# Side-chain preferences of a minibinder against the ATP synthase epsilon chain

The binder covers a surface of the ATP synthase epsilon chain formed by several β-strands and their adjoining loops. Aliphatic side chains and a methionine lie there among threonines and charged, mostly acidic, residues. The binder, a 63-residue miniprotein, meets this surface with side chains from five strands.

Target sequence: MAPITFHLDVVSAEKRIFSGRVETFQVTGSEGELGIFHGHTPLLSAIKPGMVRIVKQHGHEEFIYVSGGMVEVQPGTATVLADTAIRGEDLDAAKAEEAKRRAEEKIQNQHGDMDFAQAASELAKAIAQLRVIELTKKRR

Starting binder sequence: GFKLVRELRISEDKKAEVYENEKGDRIHALLRKDEEGYWNIYLYYKSADGKTIIEKLRVPANR

Modelled complex:
């Protein structure tokens, strides 16, 4: 029996990053990783910096970096609304490595809670981008 | 106050919006029209202490 698909939109306010039928997708929720499949109960959750892993029909994968946002699941359809979303093949490894280095330096040189929280957020985003780049390369 | 600064139509029944105030704070919205004629509106924003807040509204779409 072929896997049942449902519709997924991955968007930011600026553009639609993905729109199509999927077998499953994964996203980093506020309490941990969320795996969404056909028949999943309705869900509304915040998402953390990380990736959306998409499994399309026939098992083909796509990886999208998201900086944060939310996911809404309804019967037959799901939507990821991201602050920023970038397909793995569109990410720049050199920029992500530099962003990681900068954030690490800020953490080592910080005195205030506000500056630390901002640097930690920047680090989490850079690490997520590097992870998405790595997985996108392996998918070939 | 908050003003609409970006809007993206995803489909006939679905759109995304961003609102921004004078301080640069942002509210992201996902609007989905259901089969009962209501807009389901999901708001995403950061609280003053940096926590993520999600709120849900449901309003009639017949205006």
């Amino acid at each position: 029996m072929a896997p049942i698909t449902f519709h997924l939109d991955v968007v930011s306010a600026e553009k639609r990053i993905f729109s199509g039928r999927v077998e499953t997708f994964q996203v980093t929720g506020s309490e941990g990783e969320l795996g969404i499949f056909h028949g999943h109960t309705p869900l509304l959750s915040a998402i953390k910096p990380g990736m959306v892993r998409i499994v399309k029909q026939h098992g083909h994968e796509e990886f999208i970096y998201v900086s944060g946002g939310m996911v809404e699941v309804q019967p037959g359809t799901a939507t990821v609304l991201a602050d920023t979303a970038i397909r793995g093949e569109d990410l720049d490894a050199a920029k992500a490595e530099e962003a990681k280095r900068r954030a690490e330096e800020k953490i080592q040189n910080q005195h205030g809670d506000m500056d630390f929280a901002q640097a930690a957020s920047e680090l989490a985003k850079a690490i997520a981008q590097l992870r998405v780049i790595e997985l996108t390369k392996k998918r070939r | 106050g908050f003003k609409l600064v970006r809007e993206l139509r995803i489909s006939e029944d679905k759109k995304a919006e961003v609102y921004e105030n004078e301080k640069g704070d942002r509210i992201h919205a996902l609007l989905r029209k259901d089969e009962e004629g209501y807009w389901n509106i999901y708001l995403y924003y950061k609280s003053a202490d940096g926590k993520t807040i999600i709120e849900k509204l449901r309003v009639p779409a017949n205006r």

All structures and effects described here come from computational prediction, not measurement. Each variant is built on the incumbent, the best design so far, and compared with it. Substitutions always refer to the binder.

## 1. R32E

R32, on binder strand 3, lies against target E72 and Q74 and forms a salt bridge with E72. Modelling indicates that R32E weakens the interface, so the starting design stays. The glutamate finds no stable partner, and the binder adopts a different pose. Replacing an attraction to E72 with a like charge is the probable cause.

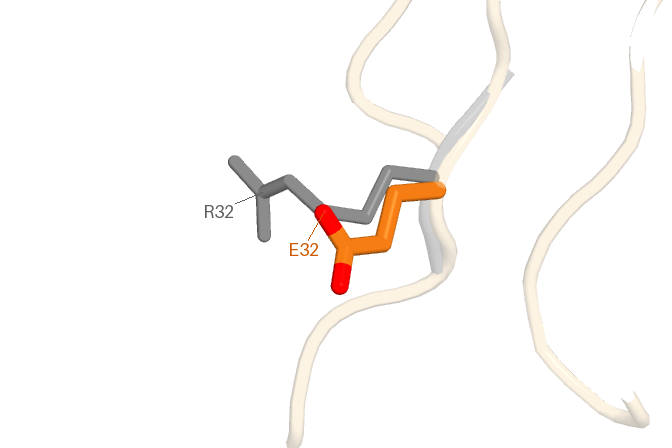
R32E, with the old binder laid onto the new pose and no target residue near enough to draw; close-ups show old side chains in gray, new ones in orange and target residues in blue. In every panel, a dashed line is a polar contact in that particular model; the text goes by what most predictions agree on, which may be fewer bonds.

## 2. R32N

Here the arginine that pairs with target E72 becomes a short, neutral amide. Applied to this binder, R32N yields a looser predicted complex and is discarded. N32 hydrogen-bonds to E72, while binder K14 switches its salt bridge from target D9 to E72. This arrangement apparently cannot replace the reach and charge of arginine.

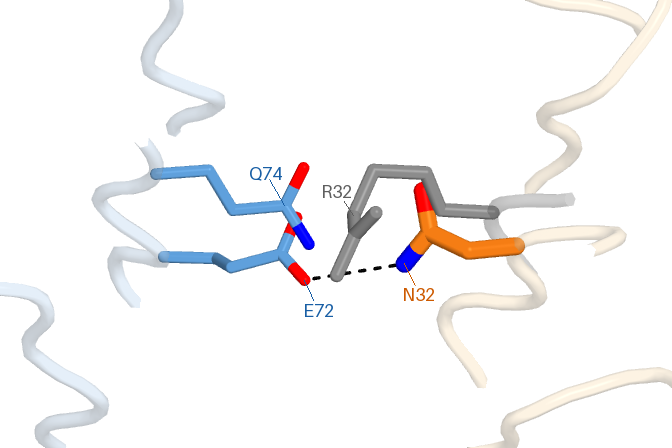
R32N beside target E72 and Q74.

## 3. R6N and Y42F

R6, on binder strand 1, forms a salt bridge with target E14. Y42, on strand 4, rests against target L44, M70 and E72 and hydrogen-bonds to the last. With R6N and Y42F in place, predicted binding rises, and both are carried forward.

N6 hydrogen-bonds to the backbone of target A13, F42 keeps all three ring contacts, and binder R9 gains a backbone hydrogen bond to target R16. Phenylalanine may better suit the nonpolar L44 and M70, although this variant cannot separate the two substitutions.

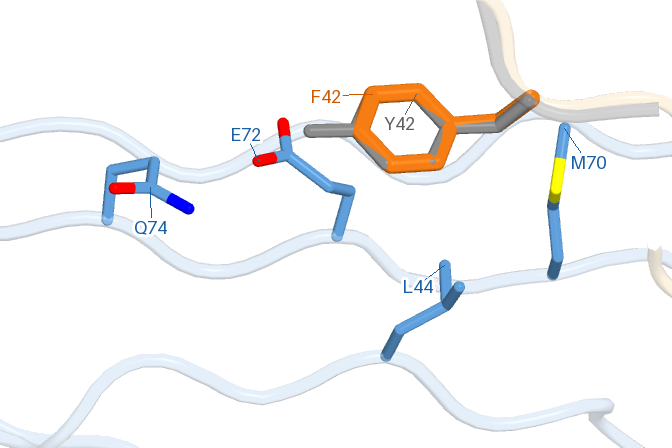
Y42F with target L44, M70, E72 and Q74.

## 4. L8F and K14E

Consider L8F with K14E. Binder L8, on strand 1, contacts target V11 and K15, while K14, on strand 2, pairs with target D9 and hydrogen-bonds to T77 and T79. Relative to the incumbent, computed affinity is sharply lowered, and the pair is rejected. The binder cannot be placed reliably, so its new contacts are unknown. Crowding by the ring and repulsion from D9 are both plausible.

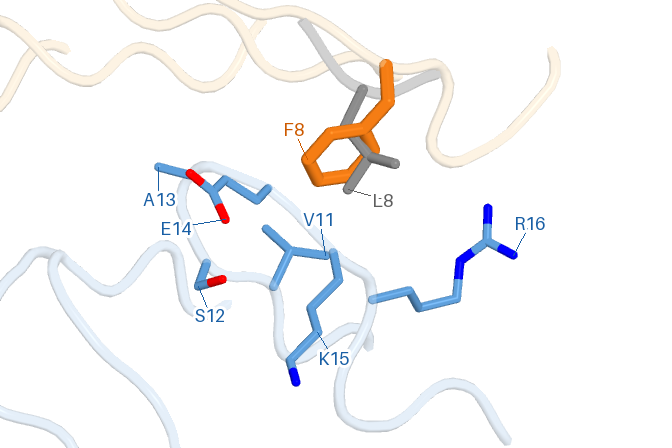
L8F, laid onto the earlier design's pose, with target residues V11 through R16.

## 5. L30Y and F42D

L30, on binder strand 3, touches target T79, and F42 covers target L44, M70 and E72. When L30Y with F42D is set against the incumbent, the predicted advantage lies heavily with the incumbent. In an altered pose, Y30 meets target G69, L81 and D83, and D42 sits near the like charge of D83. Both the added bulk and the exchange of a nonpolar ring for an acid could contribute.

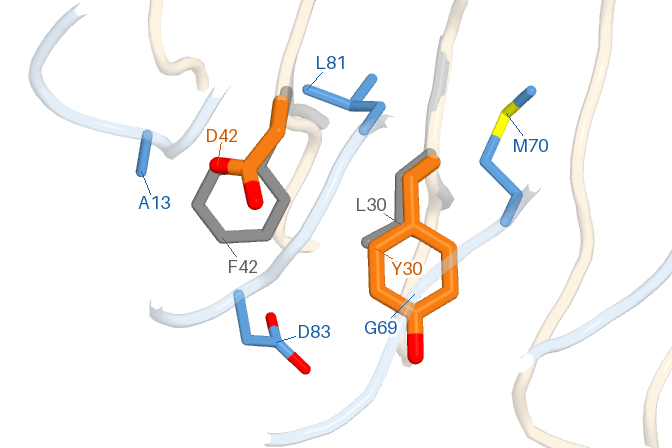
L30Y and F42D near target G69, M70, L81 and D83, with the old binder laid onto the new pose.

## 6. L8A

L8A trims the leucine that lies against target V11 and K15. The model predicts a weaker interface, and leucine is retained. Alanine only grazes target S12 and A13, and the backbone bond between binder R9 and target R16 disappears. A larger aliphatic group probably helps seat strand 1 along this loop.

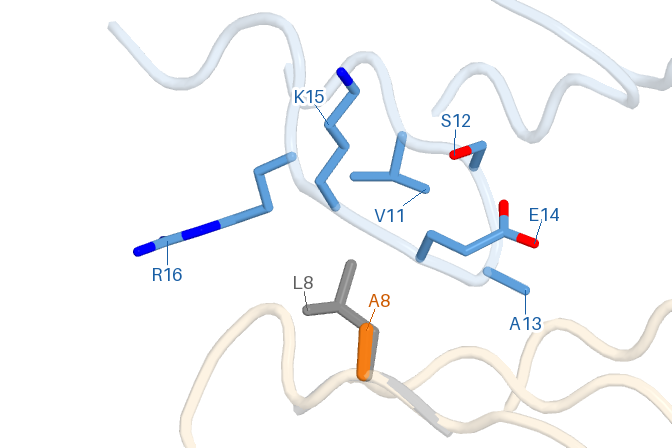
L8A alongside target residues V11 through R16.

## 7. I10A

Farther along binder strand 1, I10 contacts target D9 and V11 and makes a backbone hydrogen bond to R16. I10A is expected to yield a looser binder and is not kept. The pose changes, leaving A10 in marginal contact with target A46. Since alanine could form the same backbone bond, the isoleucine side chain seems to be what holds the strand in position.

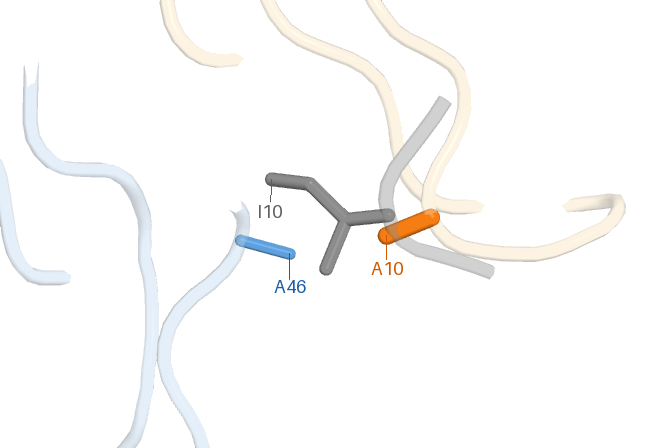
I10A and target A46, with the old binder superimposed on the new pose.

## 8. H28L

H28, on binder strand 3, touches target D83 and hydrogen-bonds to it. With H28L in place, modelled binding rises, making this variant the incumbent. Leucine spreads across target L81, A82 and D83, while binder A16 reaches target L81 and binder K56 reaches target L44. The broader nonpolar contact appears to outweigh the loss of the hydrogen bond and of other interactions, including the salt bridge from binder K14 to target D9.

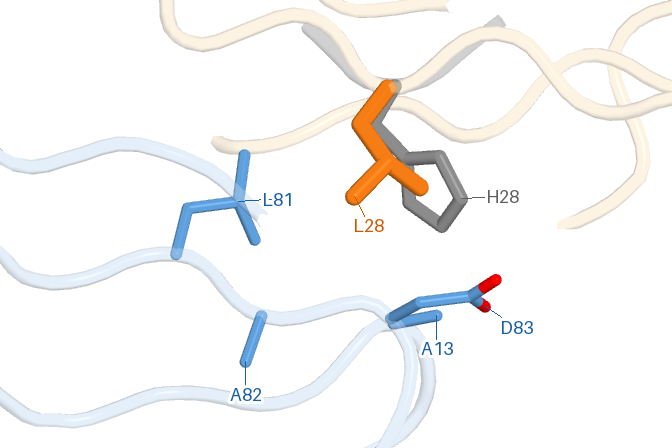
H28L among target A13, L81, A82 and D83.

## 9. L8I and I54L

Consider two exchanges between isomers, L8I and I54L. Binder L8 contacts target V11 and K15, and I54, on strand 5, lies along target L44, S45 and A46. Predicted affinity is raised relative to the incumbent, and both are adopted.

I8 adds target A13 and E14 to its contacts, and binder L54 and L30 both reach target M70, which binder Y44 relinquishes. Altered branching presumably improves the fit at unchanged size, though either site could be responsible.

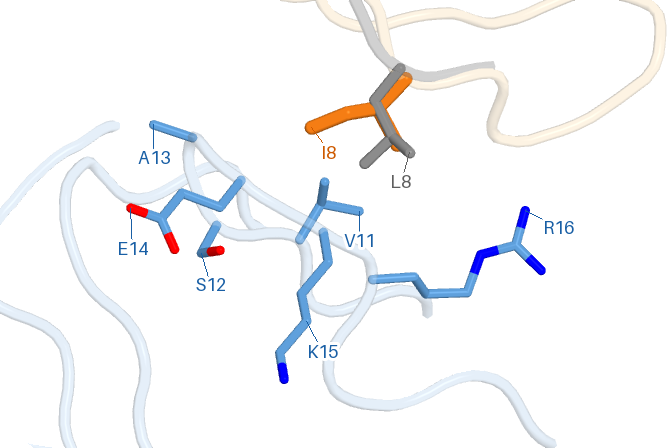
L8I against target residues V11 through R16.

## 10. N6R

Binder N6 now hydrogen-bonds to the backbone of target A13 and E14, and N6R restores the starting residue. Against the incumbent, the prediction is effectively a tie, so N6 stays. Arginine keeps the bond to A13 and regains its salt bridge with E14. This tolerance suggests that Y42F supplied the gain in variant 3, although the surrounding sequence has since changed.

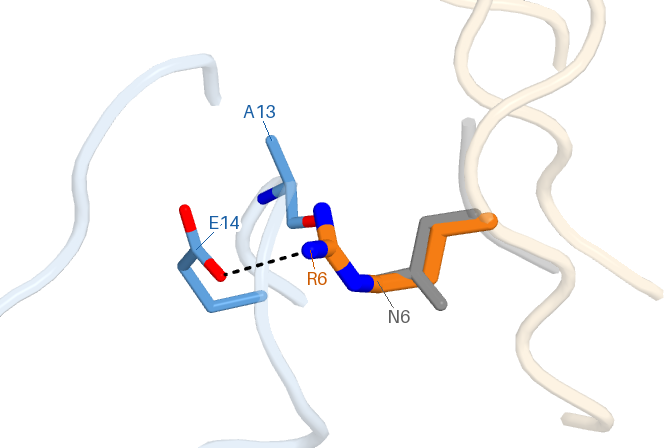
N6R next to target A13 and E14.

## 11. I8L and I10A

I8L and I10A alter both strand 1 isoleucines, which together cover target D9, V11 and A13 through K15. The model predicts a much weaker interface, and neither is kept. The binder shifts, bringing L8 onto target L44, S45 and A46, with A10 scarcely reaching A46. The shift echoes I10A alone, so the truncation probably contributes, while the share due to I8L is unresolved.

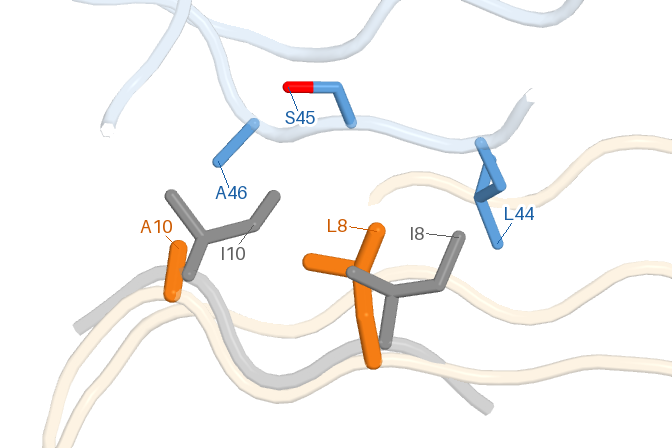
I8L and I10A with target L44, S45 and A46, the old binder overlaid on the new pose.

## 12. K14E and L30A

Binder K14 hydrogen-bonds to target T77 and T79, and binder L30 sits against M70 and T79. Applied together, K14E and L30A yield a far looser predicted complex, and the incumbent stands. In the changed pose, E14 has no persistent contact and A30 merely brushes target L81. Both substitutions remove interactions around T79, which may explain the size of the loss.

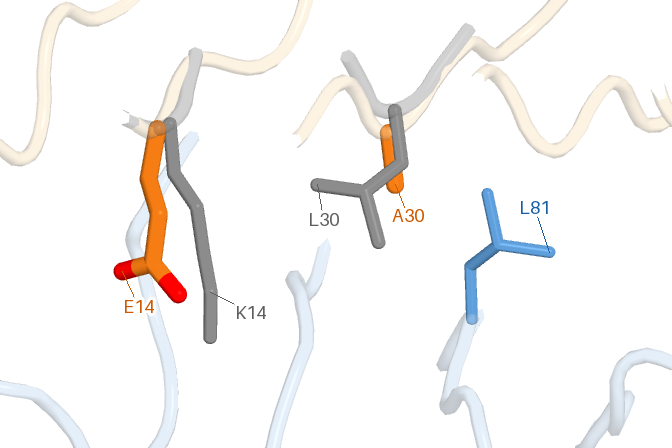
L30A and K14E with target L81, the old binder laid onto the new pose.

## 13. L30K and R32I

L30K and R32I move the positive charge along strand 3, replacing the leucine on target M70 and T79 and the arginine on target E72 and Q74. With both in place, computed binding falls steeply, and the pair is dropped. K30 forms a salt bridge with E72 and a hydrogen bond to T79, while I32 hardly reaches E72. A bridge to E72 thus seems insufficient when the surrounding packing is lost.

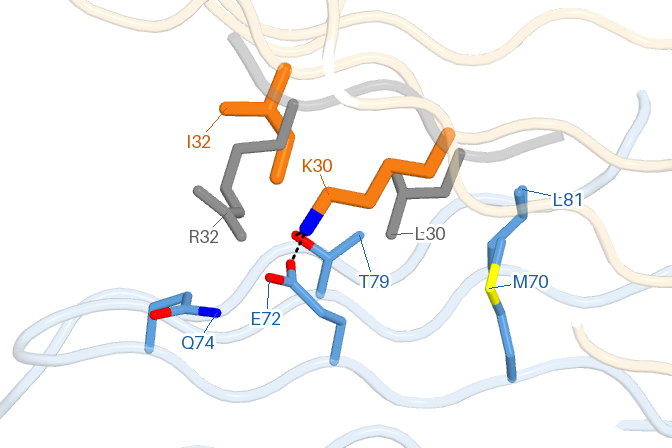
L30K and R32I facing target M70, E72, Q74, T79 and L81.

## 14. R26L

Consider R26L, which replaces a strand 3 arginine paired with target D83. Predicted affinity is neither appreciably raised nor lowered, and R26 remains. Leucine makes only glancing contact with D83. The salt bridge appears dispensable, perhaps because its attraction barely repays the cost of drawing both charges out of water.

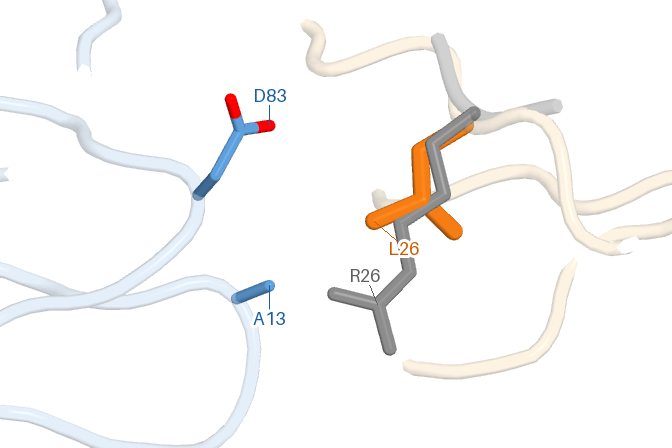
R26L near target A13 and D83.

## 15. S11T and L28P

S11, on binder strand 1, only skims target R16, whereas L28 covers target L81, A82 and D83. Between S11T with L28P and the incumbent, the prediction strongly favors the incumbent. T11 has no stable contact, P28 retains only L81, and binder I10 loses its backbone bond to R16. Proline lacks an amide hydrogen and commonly distorts strands, making it a plausible cause, but S11T is not tested separately.

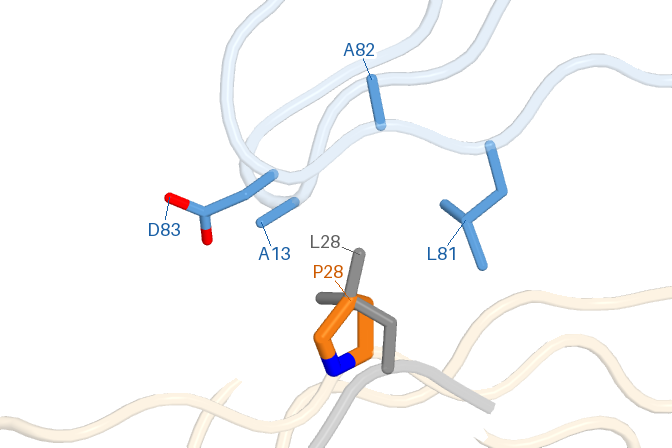
L28P with target A13, L81, A82 and D83.

## 16. L28M and L30R

L28M and L30R lengthen two strand 3 side chains, the first lying on target L81 through D83 and the second on M70 and T79. Modelling indicates a greatly weakened interface, so both leucines stay.

M28 keeps the leucine's contacts and adds target A13. R30 leaves its nonpolar contacts to pair with target E72, against which binder R32 no longer packs. As in variant 13, a charge at position 30 may be a poor substitute for leucine, though neither variant isolates it.

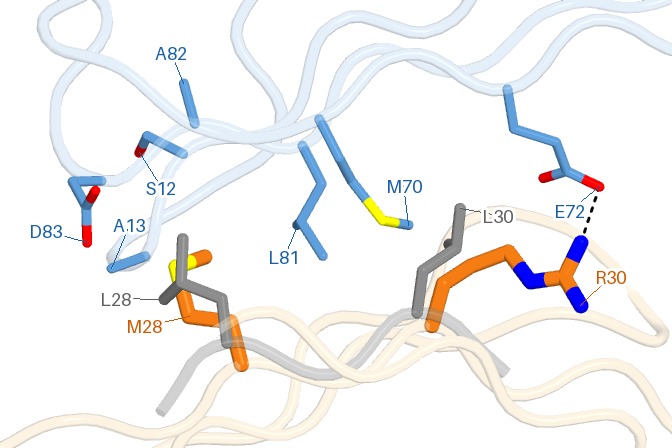
L28M and L30R amid target A13, M70, E72, L81, A82 and D83.

## 17. T52V

T52, on binder strand 5, makes only slight contact with target A46. T52V, which exchanges a hydroxyl for a methyl group, yields a binder predicted to be about equivalent to the incumbent and is not adopted. Valine touches A46 just as lightly, suggesting that the position is too peripheral for this change to matter.

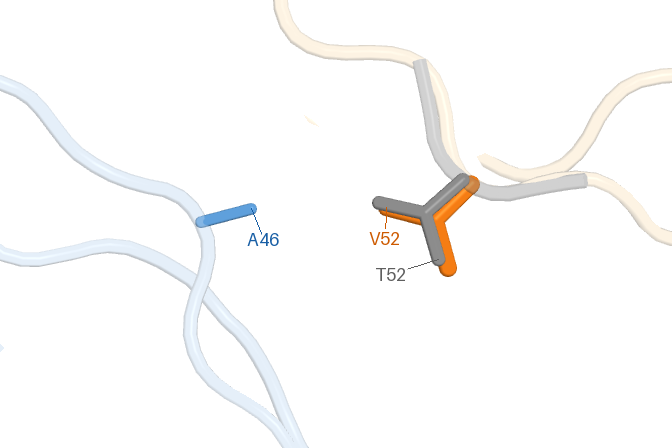
T52V beside target A46.

## The final design and what the target favors

The best design is variant 9, which carries R6N, L8I, H28L, Y42F and I54L. Its predicted binding is far better than that of the starting design, and its interface is modelled with confidence.

Final binder sequence: GFKLVNEIRISEDKKAEVYENEKGDRILALLRKDEEGYWNIFLYYKSADGKTILEKLRVPANR

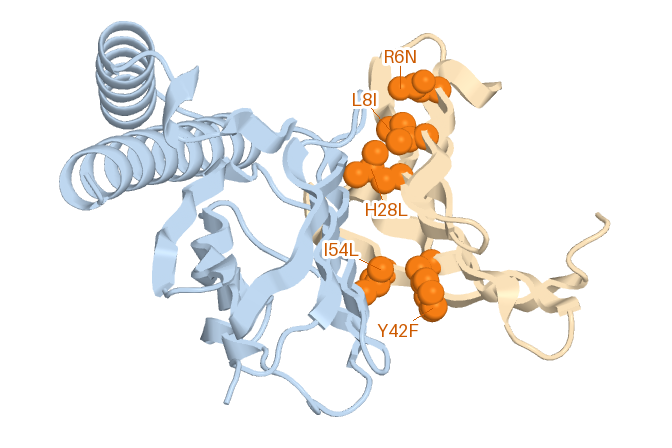
The final complex, with the target in pale blue, the binder in pale orange and side chains that differ from the start as orange spheres.

The predictions favor a largely nonpolar binding face with closely fitted side chains. On binder strand 1, isoleucines at 8 and 10 cover target V11 and its neighbors, beside backbone hydrogen bonds to target R16. Leucine at 28 suits target L81 and A82. Leucines at 30 and 54 and phenylalanine at 42 surround target M70, although the evidence for these three comes from paired substitutions.

Among polar contacts, the predictions most clearly favor arginine at 32, opposite target E72. They are also consistent with keeping lysine at 14, near target T77 and T79. Binder positions 6, 26 and 52 tolerate the alternatives tried.

The predictions disfavor alanine at 8 or 10 and an acid or short amide at 32. Less directly, the paired variants caution against an aromatic ring at 8, an acid at 14 or 42, proline at 28, and a charged, aromatic or very small residue at 30.